User: What surface does the binder cover here? The target is a head decoration protein from a viral metagenome, possibly just one domain of it, and the binder is a nanobody.

Target sequence: MSQQIGHIEFDTMGHESPQHTVGALFESPDGKTYRYVKFDDGAAVAAVAKNVCYIKAIDLANGVYTISSDYADAGSLRNFVDGVFLSALTDGYYGFVQTYGECKGVATDGGGDIVKGDFAIAAAANGQVDRMIAGTAPTYKVVGLALADDGLATVDLFLLLAQ

Starting nanobody: QVKLEESGGGLVQAGGSLRLSCAASGRTSGISFMGWFRQTPGKERELVAAIDSRGSSTHYADSVKGRFTISRDNAKSTVYLQMNSLKPEDTAVYYCAAYDYRENTMYWGPGTQVTVSS

Co-folded model of the target and the binder:
């Protein structure tokens, strides 16, 4: 049973110092899962809500779990999608990304070709997803299952990342 | 290293029912998704029904809503597709699929033929 004082707000712009265990997964009663991370592009530009994010560095023994908005900048795990930004998370701050469950309005590459029931994979463009043709091997990280036809710039997904 | 094995396909008259089963074996702990796809010759595989690893969320193609039900027995790593009110348009090879999120790997079964005669 959750308490009001234990309520966690997942869609904040974040905090300069960690408020939770960095890298930990948080499951909400609605079946969604979130990861507490540090956003670190080093660019002083806030995250774009509903863009995917990429693992940049993990060293849990030292409290490090950083993600970026740019997979070319994301350390040793290129194309390793960790979650979806929920807000304009401040660069250098700690906050949540969603990793599992229903997530509306995830950014696409604008091709308009994702239909309900497709898998969505990380697109070549940063922050976006693209169509995976069913029956093929994924060429990038699978992000989720499309819950509706895309809306040109966005698609509603059931996220299939960490849980 | 997950293996999927479908069963329950066959020939059925329109209006009839079939129950497909898919048993997953091997290292299944990373499976976040299981579902059924179907394919007719010359066409892409299409999603029929999907269920998340917790068994709490189900998704269906519009053409099968109200007629097909997906369910999961997590203790047996088995997914079922109950197909009722079958139509000739449901004739296809049905493939079980599982996605392992840790390995970014899509596993497919060998497929089972479902044929609905008019």
């Amino acid at each position: 049973m959750s308490q009001q004082i234990g309520h966690i707000e997942f869609d904040t712009m974040g905090h300069e110092s960690p408020q939770h265990t960095v890298g930990a997964l948080f499951e909400s009663p609605d079946g969604k899962t979130y990861r507490y991370v540090k956003f670190d592009d080093g660019a002083a530009v806030a995250a774009v809500a509903k863009n995917v994010c990429y693992i940049k560095a993990i060293d849990l023994a030292n409290g490090v779990y950083t993600i970026s908005s740019d997979y070319a900048d994301a350390g040793s795990l290129r194309n390793f999608v960790d979650g979806v930004f929920l807000s304009a998370l401040t660069d250098g701050y700690y906050g949540f990304v969603q990793t599992y469950g229903e997530c509306k309005g995830v950014a696409t590459d604008g091709g308009g070709d994702i239909v309900k029931g497709d898998f969505a994979i990380a697109a070549a463009a940063n922050g976006q997803v693209d169509r995976m043709i069913a029956g093929t091997a994924p060429t990038y990280k699978v992000v989720g299952l499309a819950l509706a036809d895309d809306g040109l710039a966005t698609v509603d997904l059931f996220l299939l990342l960490a849980q | 290293q997950v293996k999927l094995e479908e069963s329950g396909g066959g020939l059925v008259q329109a209006g009839g029912s079939l129950r497909l089963s898919c048993a997953a074996s091997g290292r299944t702990s990373g499976i976040s998704f299981m579902g059924w796809f179907r394919q007719t010759p010359g066409k892409e595989r299409e999603l029929v029904a999907a269920i998340d690893s917790r068994g709490s969320s189900t998704h269906y193609a519009d053409s099968v809503k109200g007629r097909f039900t997906i369910s999961r027995d997590n203790a047996k790593s088995t997914v079922y597709l109950q197909m009722n009110s079958l139509k000739p348009e449901d004739t296809a090879v049905y493939y079980c699929a599982a996605y392992d999120y840790r390995e970014n790997t899509m596993y497919w079964g060998p497929g089972t033929q479902v044929t609905v005669s008019s």

Advisor: It covers a hydrophobic patch formed by the target's F119, V142, L145, F158 and L160, along with the loop around K141, the C-terminal tail, and a polar edge near E27 and Y100. Every structure and binding effect here comes from computation rather than measurement. Numbering runs sequentially along each chain, with no antibody scheme. Mutations are always in the nanobody, and each round is compared with the parent sequence, the best design up to then.

User: Round 1 is S53Q/R54Y in CDR2. S53 hydrogen-bonds to the target's Q163. R54 forms a salt bridge with target E27, hydrogen-bonds to T33 and the G31 backbone, and lies against Y100. What happens?

Advisor: Predicted binding is greatly reduced, and no reliable bound arrangement emerges. Tyrosine lacks arginine's charge and fan of hydrogen-bond donors, a plausible cause, though the two mutations cannot be separated.

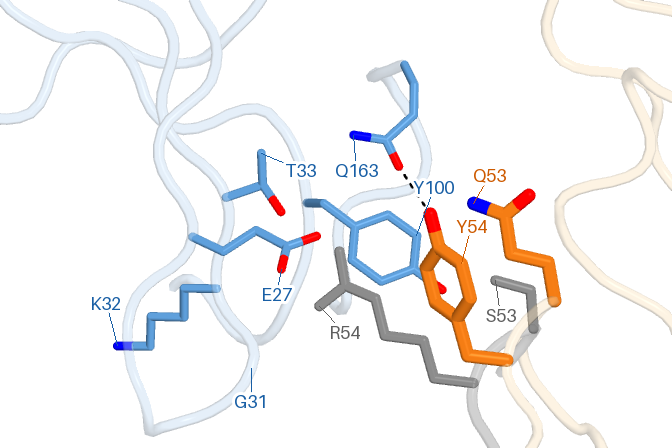
S53Q/R54Y near target E27, G31, T33, Y100 and Q163, with old side chains gray, new ones orange and target residues blue. The close-ups each come from a single predicted structure, whose polar contacts are dashed; the text counts only contacts that most of the models share.

User: Round 2 is N104W in CDR3. The asparagine hydrogen-bonds to the backbone of target Y140 and V142 and rests against K141.

Advisor: This is expected to be a much weaker binder. Tryptophan touches the target's N79, F80 and K141 but drops those hydrogen bonds. The nanobody's Y101 also loses its backbone bond to K141, although Y99 gains one to the V142 backbone. The added surface apparently cannot replace a small amide paired with the target's main chain.

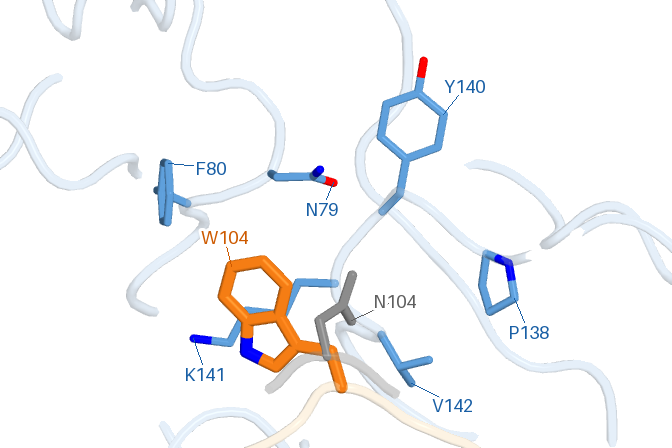
N104W beside target N79, F80, Y140, K141 and V142.

User: What about F33P in round 3? This CDR1 phenylalanine sits on the target's F119, L145 and L160.

Advisor: Affinity is expected to fall sharply, and the nanobody has no convincing placement. Proline offers less reach into the hydrophobic patch and may also distort the backbone.

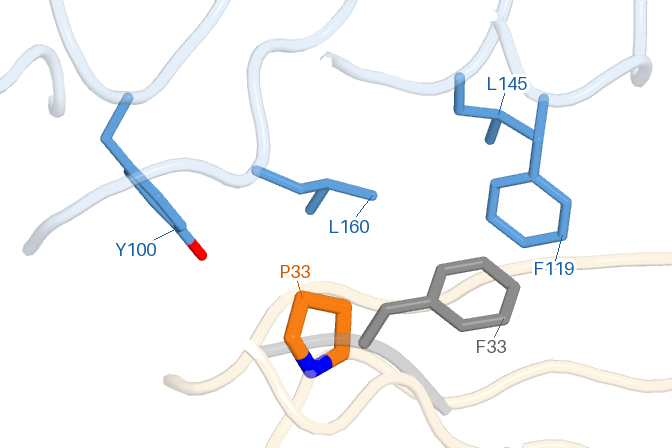
F33P laid onto the parent's pose, near target F119, L145 and L160.

User: Round 4 puts leucine against that same patch, F33L.

Advisor: Predicted binding is improved, and F33L enters the parent sequence. Leucine keeps target F119 and L160 while giving up L145, and the nanobody's M106 now reaches target P138. A smaller hydrophobic side chain may let the surrounding residues settle more closely.

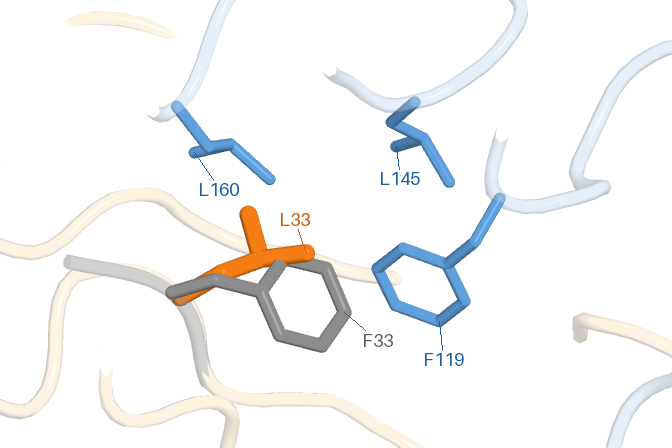
F33L with target F119, L145 and L160.

User: Round 5 is Y101V/N104K. In CDR3, Y101 lies along target L161, A162 and Q163, and its backbone bonds to K141. N104 holds the Y140 and V142 backbone and touches P138 and K141.

Advisor: The pair is predicted to bind far more weakly, with no dependable model of the complex. Valine would cover less of the tail, and lysine cannot copy the amide's bonding, but this round cannot apportion the loss.

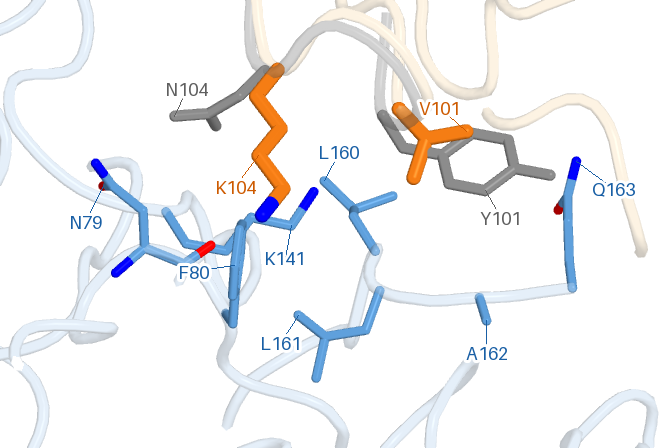
Y101V/N104K overlaid on the parent's pose, near target K141, L161, A162 and Q163.

User: Round 6 takes N104K alone, replacing the same backbone-binding asparagine.

Advisor: Predicted binding is again greatly reduced, and the docking is uncertain. N104K is therefore enough for a large loss, leaving Y101V's own effect unknown. Besides lacking the amide, lysine would bring positive charge close to the target's K141.

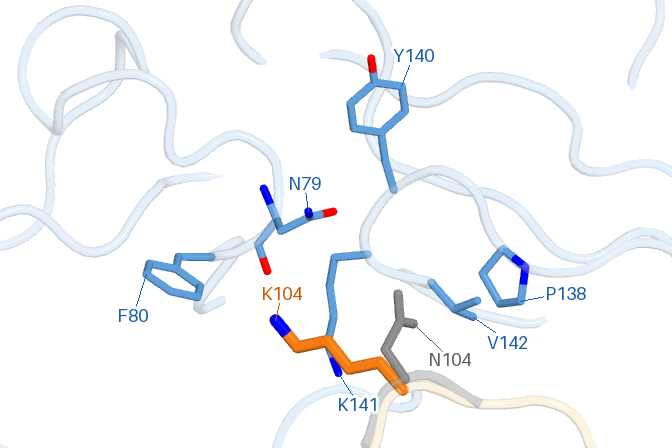
N104K superimposed on the parent's pose, beside target Y140, K141 and V142.

User: Round 7 is S32Y. This CDR1 serine only grazes the target's Y100, L160 and Q163.

Advisor: Predicted binding is essentially unchanged, so the parent sequence stays. The tyrosine spreads over target Y100 and L160 through Q163, with hydrogen bonds involving its own backbone and Y100, and the backbone of Q163. Nearby, the nanobody's R54 gains a bond to Q163 and Y101 trades Q163 for closer contact with K141, while N104 leaves P138. The gains and losses may cancel.

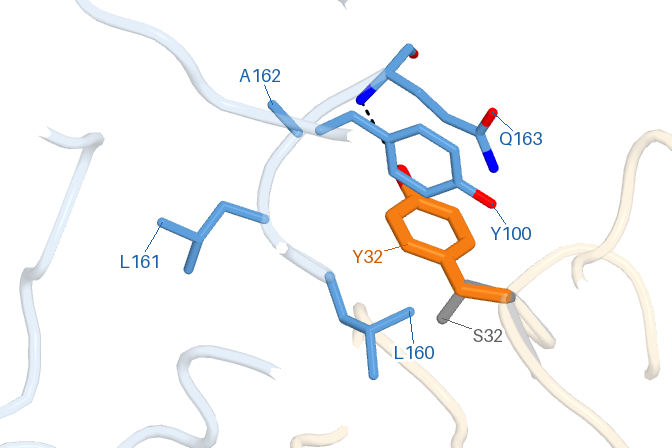
S32Y among target Y100, L160, L161, A162 and Q163.

User: And D52N in round 8? The CDR2 aspartate hydrogen-bonds to target Y100 and touches F158.

Advisor: It is expected to reduce affinity severely, and no trustworthy pose is found. The shape hardly changes, which suggests that the carboxylate matters, perhaps as a stronger acceptor for target Y100 or as an organizer of CDR2.

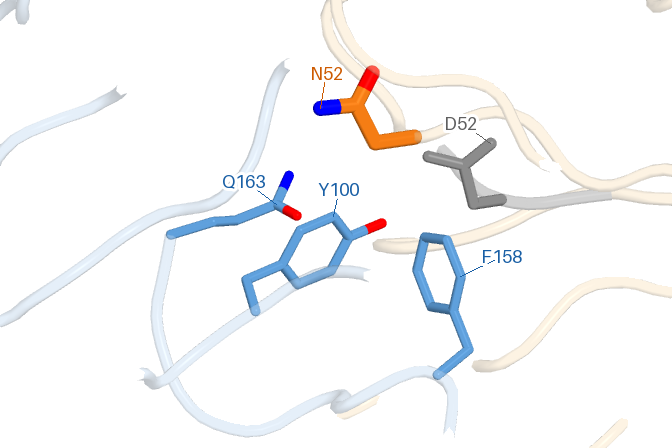
D52N near target Y100 and F158.

User: Round 9 is Y99F in CDR3. The tyrosine hydrogen-bonds to target K141 and lies against V142 and L160.

Advisor: Predicted binding stays about level, and the parent sequence keeps Y99. Phenylalanine retains V142 and L160 without the hydrogen bond. The nanobody's L47 picks up target L145, while N104 loses P138. The hydroxyl appears dispensable.

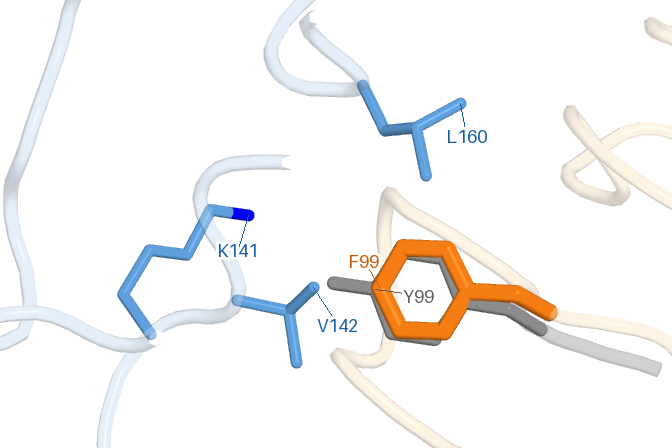
Y99F with target K141, V142 and L160.

User: Round 10 is S32N, at the serine that just brushes target Y100, L160 and Q163.

Advisor: This mutation is expected to enhance affinity and is carried forward. Asparagine nestles against target L160 and hydrogen-bonds to its backbone. A compact amide seems to add a well-placed bond without the rearrangement that accompanied tyrosine.

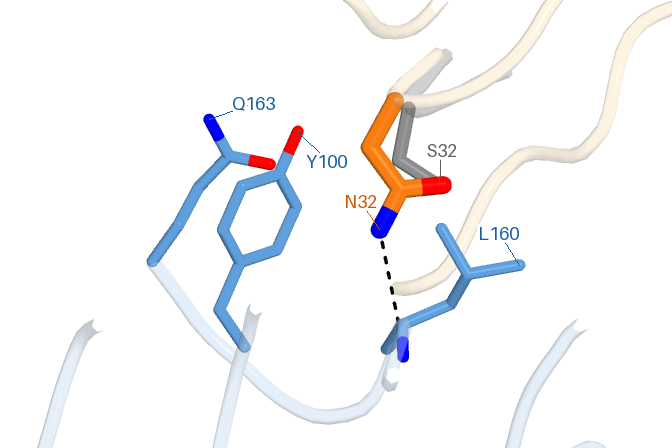
S32N beside target Y100, L160 and Q163.

User: Round 11 is Y99W, replacing the ring that touches target V142 and L160 and bonds to K141.

Advisor: The variant is predicted to bind much more weakly. Tryptophan keeps V142 and L160 and adds P138, but the nanobody's N104 loses P138 and its R45 loses target G135. The K141 bond goes too, yet phenylalanine managed without it, so excess bulk is the likelier explanation.

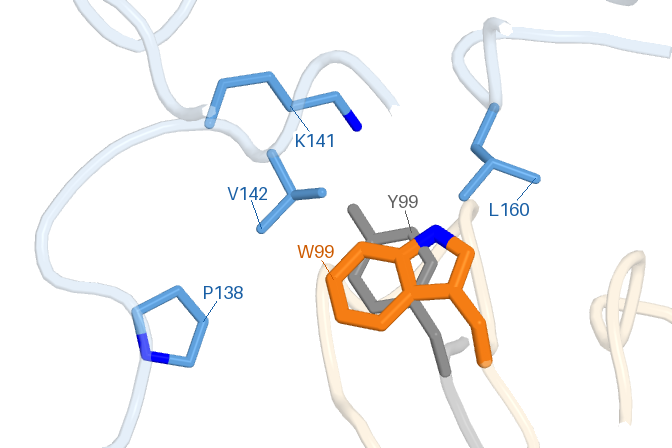
Y99W among target P138, K141, V142 and L160.

User: How does L33W fare in round 12? The leucine contacts target F119 and L160.

Advisor: Predicted binding is reduced. Tryptophan keeps those partners and reaches L145, as the original phenylalanine did. Both aromatics trail leucine, suggesting that fit matters more here than covering extra surface.

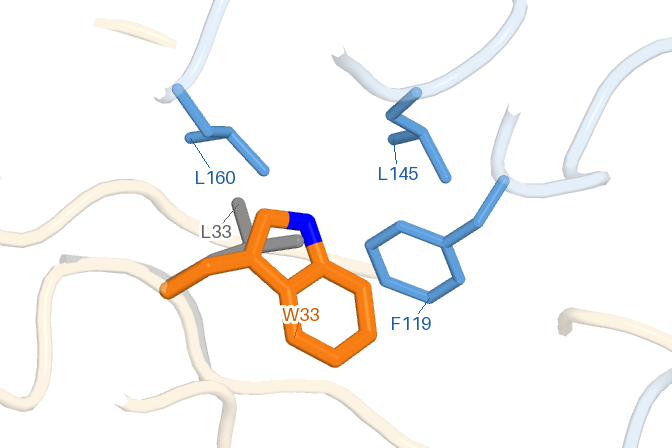
L33W against target F119, L145 and L160.

User: Round 13 is Y99I, again at the tyrosine next to target K141, V142 and L160.

Advisor: A far weaker binder is expected, with no well-defined binding position. Hydrophobicity alone seems insufficient, since branched isoleucine probably cannot fill the space as a flat ring does.

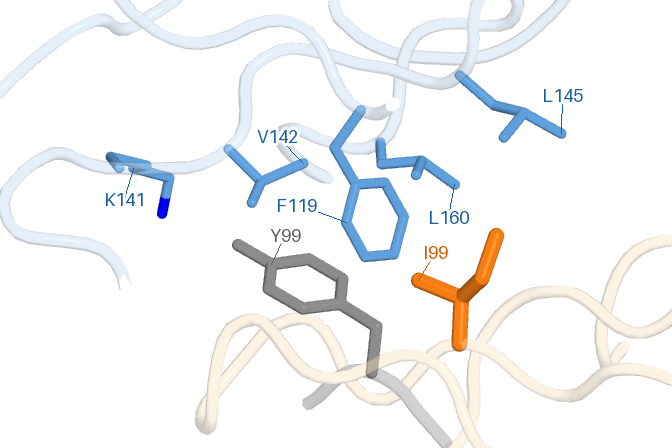
Y99I near target K141, V142 and L160.

User: Round 14 combines L33F/S57G. L33 touches target F119 and L160, and S57 in CDR2 rests on F158.

Advisor: Together they are expected to reduce affinity. Phenylalanine regains target L145, while glycine makes no lasting contact. Reversing the gain from round 4 could explain the drop, so the cost of S57G is unclear.

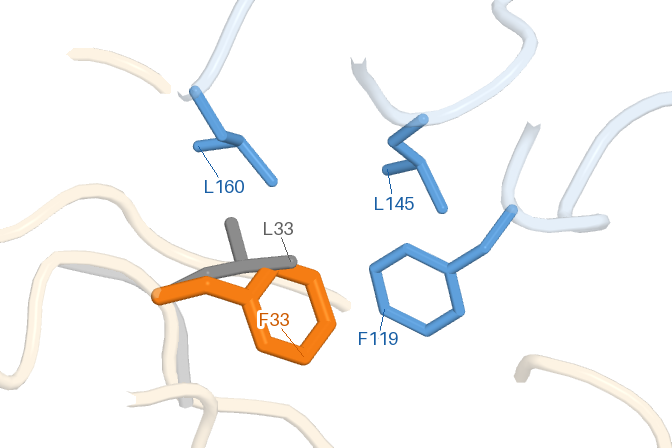
L33F with target F119, L145 and L160.

User: Round 15 is Y99S. Serine also has a hydroxyl, so how does it compare with tyrosine at target K141, V142 and L160?

Advisor: Predicted binding is strongly reduced. Serine only skims target F119 and V142. The nanobody's Y101 also slips off L161 and A162, and N104 off P138, so the ring at 99 may support the rest of CDR3.

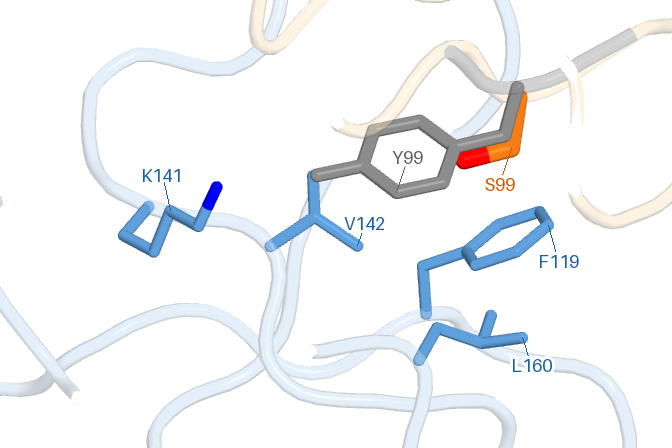
Y99S near target F119, K141, V142 and L160.

User: Round 16 is N104L, a side chain of similar size to the asparagine that bonds to the backbone of target Y140 and V142.

Advisor: It is predicted to bind far more weakly. Leucine touches only target K141. The nanobody's Y99 and Y101 lose their hydrogen bonds to K141, and Y101 leaves L161. Matching size is not enough, which points to the amide as an anchor for the loop.

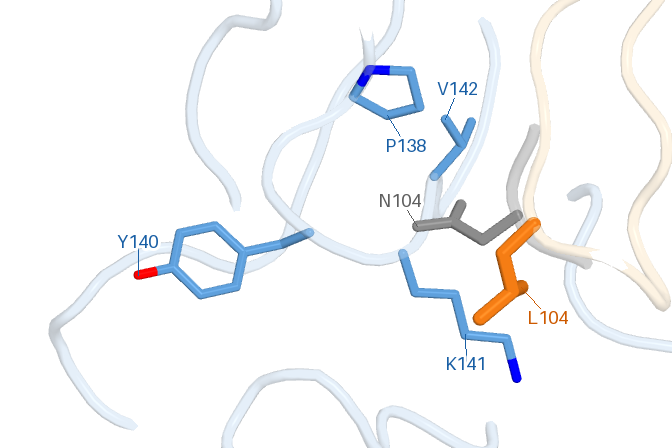
N104L beside target P138, Y140, K141 and V142.

User: Round 17 is N32L/N104R. N32 bonds to the backbone of target L160, and N104 to that of Y140 and V142.

Advisor: Predicted binding drops steeply, and the model cannot place the nanobody with confidence. Both amides are gone. The earlier replacements at 104 make arginine a likely contributor, but neither mutation is isolated.

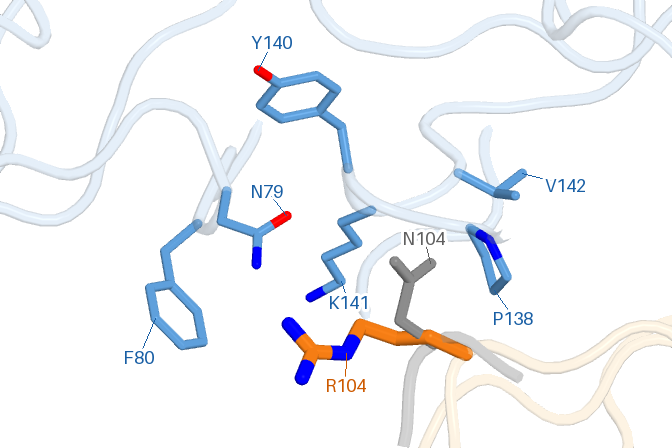
N104R near target P138, Y140, K141 and V142.

User: Round 18 is S57F/M106F. S57 touches target F158, and M106 in CDR3 touches F119 and P138.

Advisor: This is expected to be a stronger binder, and it becomes the parent sequence. F57 covers target L145, L147 and F158, while F106 adds M132 to F119 and P138. The nanobody's H59 moves from L147 and F158 to K116, and R45 leaves G135. Burying more hydrophobic surface on either side of the patch probably helps, though neither mutation can be credited alone.

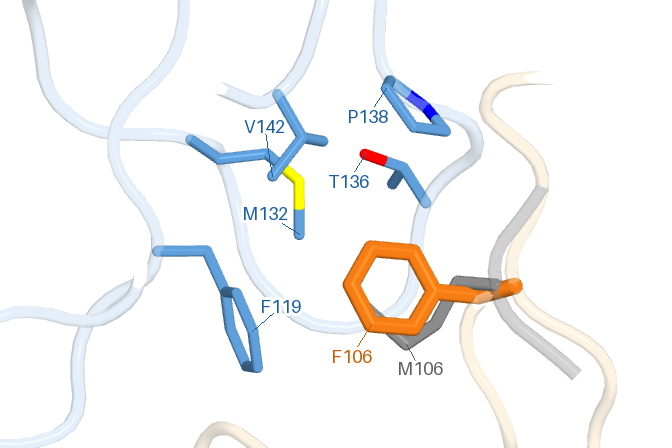
M106F among target F119, M132, T136, P138 and V142.

User: Which design comes out best overall?

Advisor: The one carrying S32N/F33L/S57F/M106F. It is predicted to bind much more tightly than the starting nanobody, with a confidently modelled interface.

Final sequence: QVKLEESGGGLVQAGGSLRLSCAASGRTSGINLMGWFRQTPGKERELVAAIDSRGSFTHYADSVKGRFTISRDNAKSTVYLQMNSLKPEDTAVYYCAAYDYRENTFYWGPGTQVTVSS

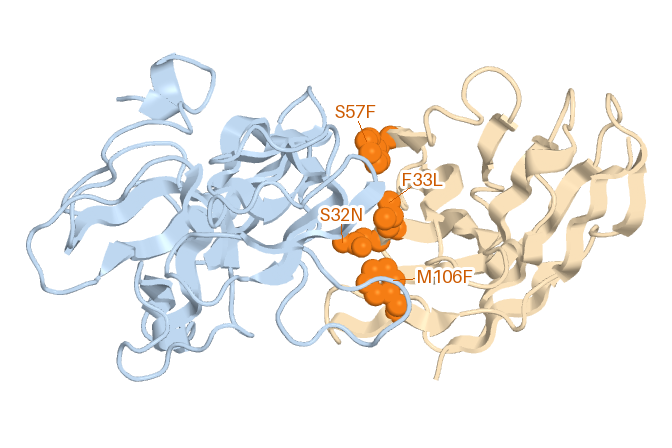
The whole final complex, with the target pale blue, the nanobody pale orange and side chains that differ from the start as orange spheres.

User: So what does this target want from a binder?

Advisor: The predictions favor a closely fitted hydrophobic center surrounded by precise polar contacts. At nanobody position 33, facing target F119 and L160, leucine does better than either aromatic tried. Position 99, against target V142 and L160, wants a six-membered aromatic ring, with the hydroxyl optional. Phenylalanines at 57 and 106 are favored as a pair, extending coverage toward target L147 and M132.

Around that center, the predictions favor asparagine at 104 for the backbone of target Y140 and V142, asparagine at 32 for the L160 backbone, and aspartate at 52 for target Y100. The nanobody's S53, R54 and Y101 look worth keeping, although they change only in paired mutations. Its E44 and D62 form salt bridges with target R131 and K116, but are untested.

The changes to avoid, on these predictions, are proline or tryptophan at 33, an oversized, branched or tiny side chain at 99, neutralizing D52, and trading the amide at 104 for a hydrophobic or positively charged group.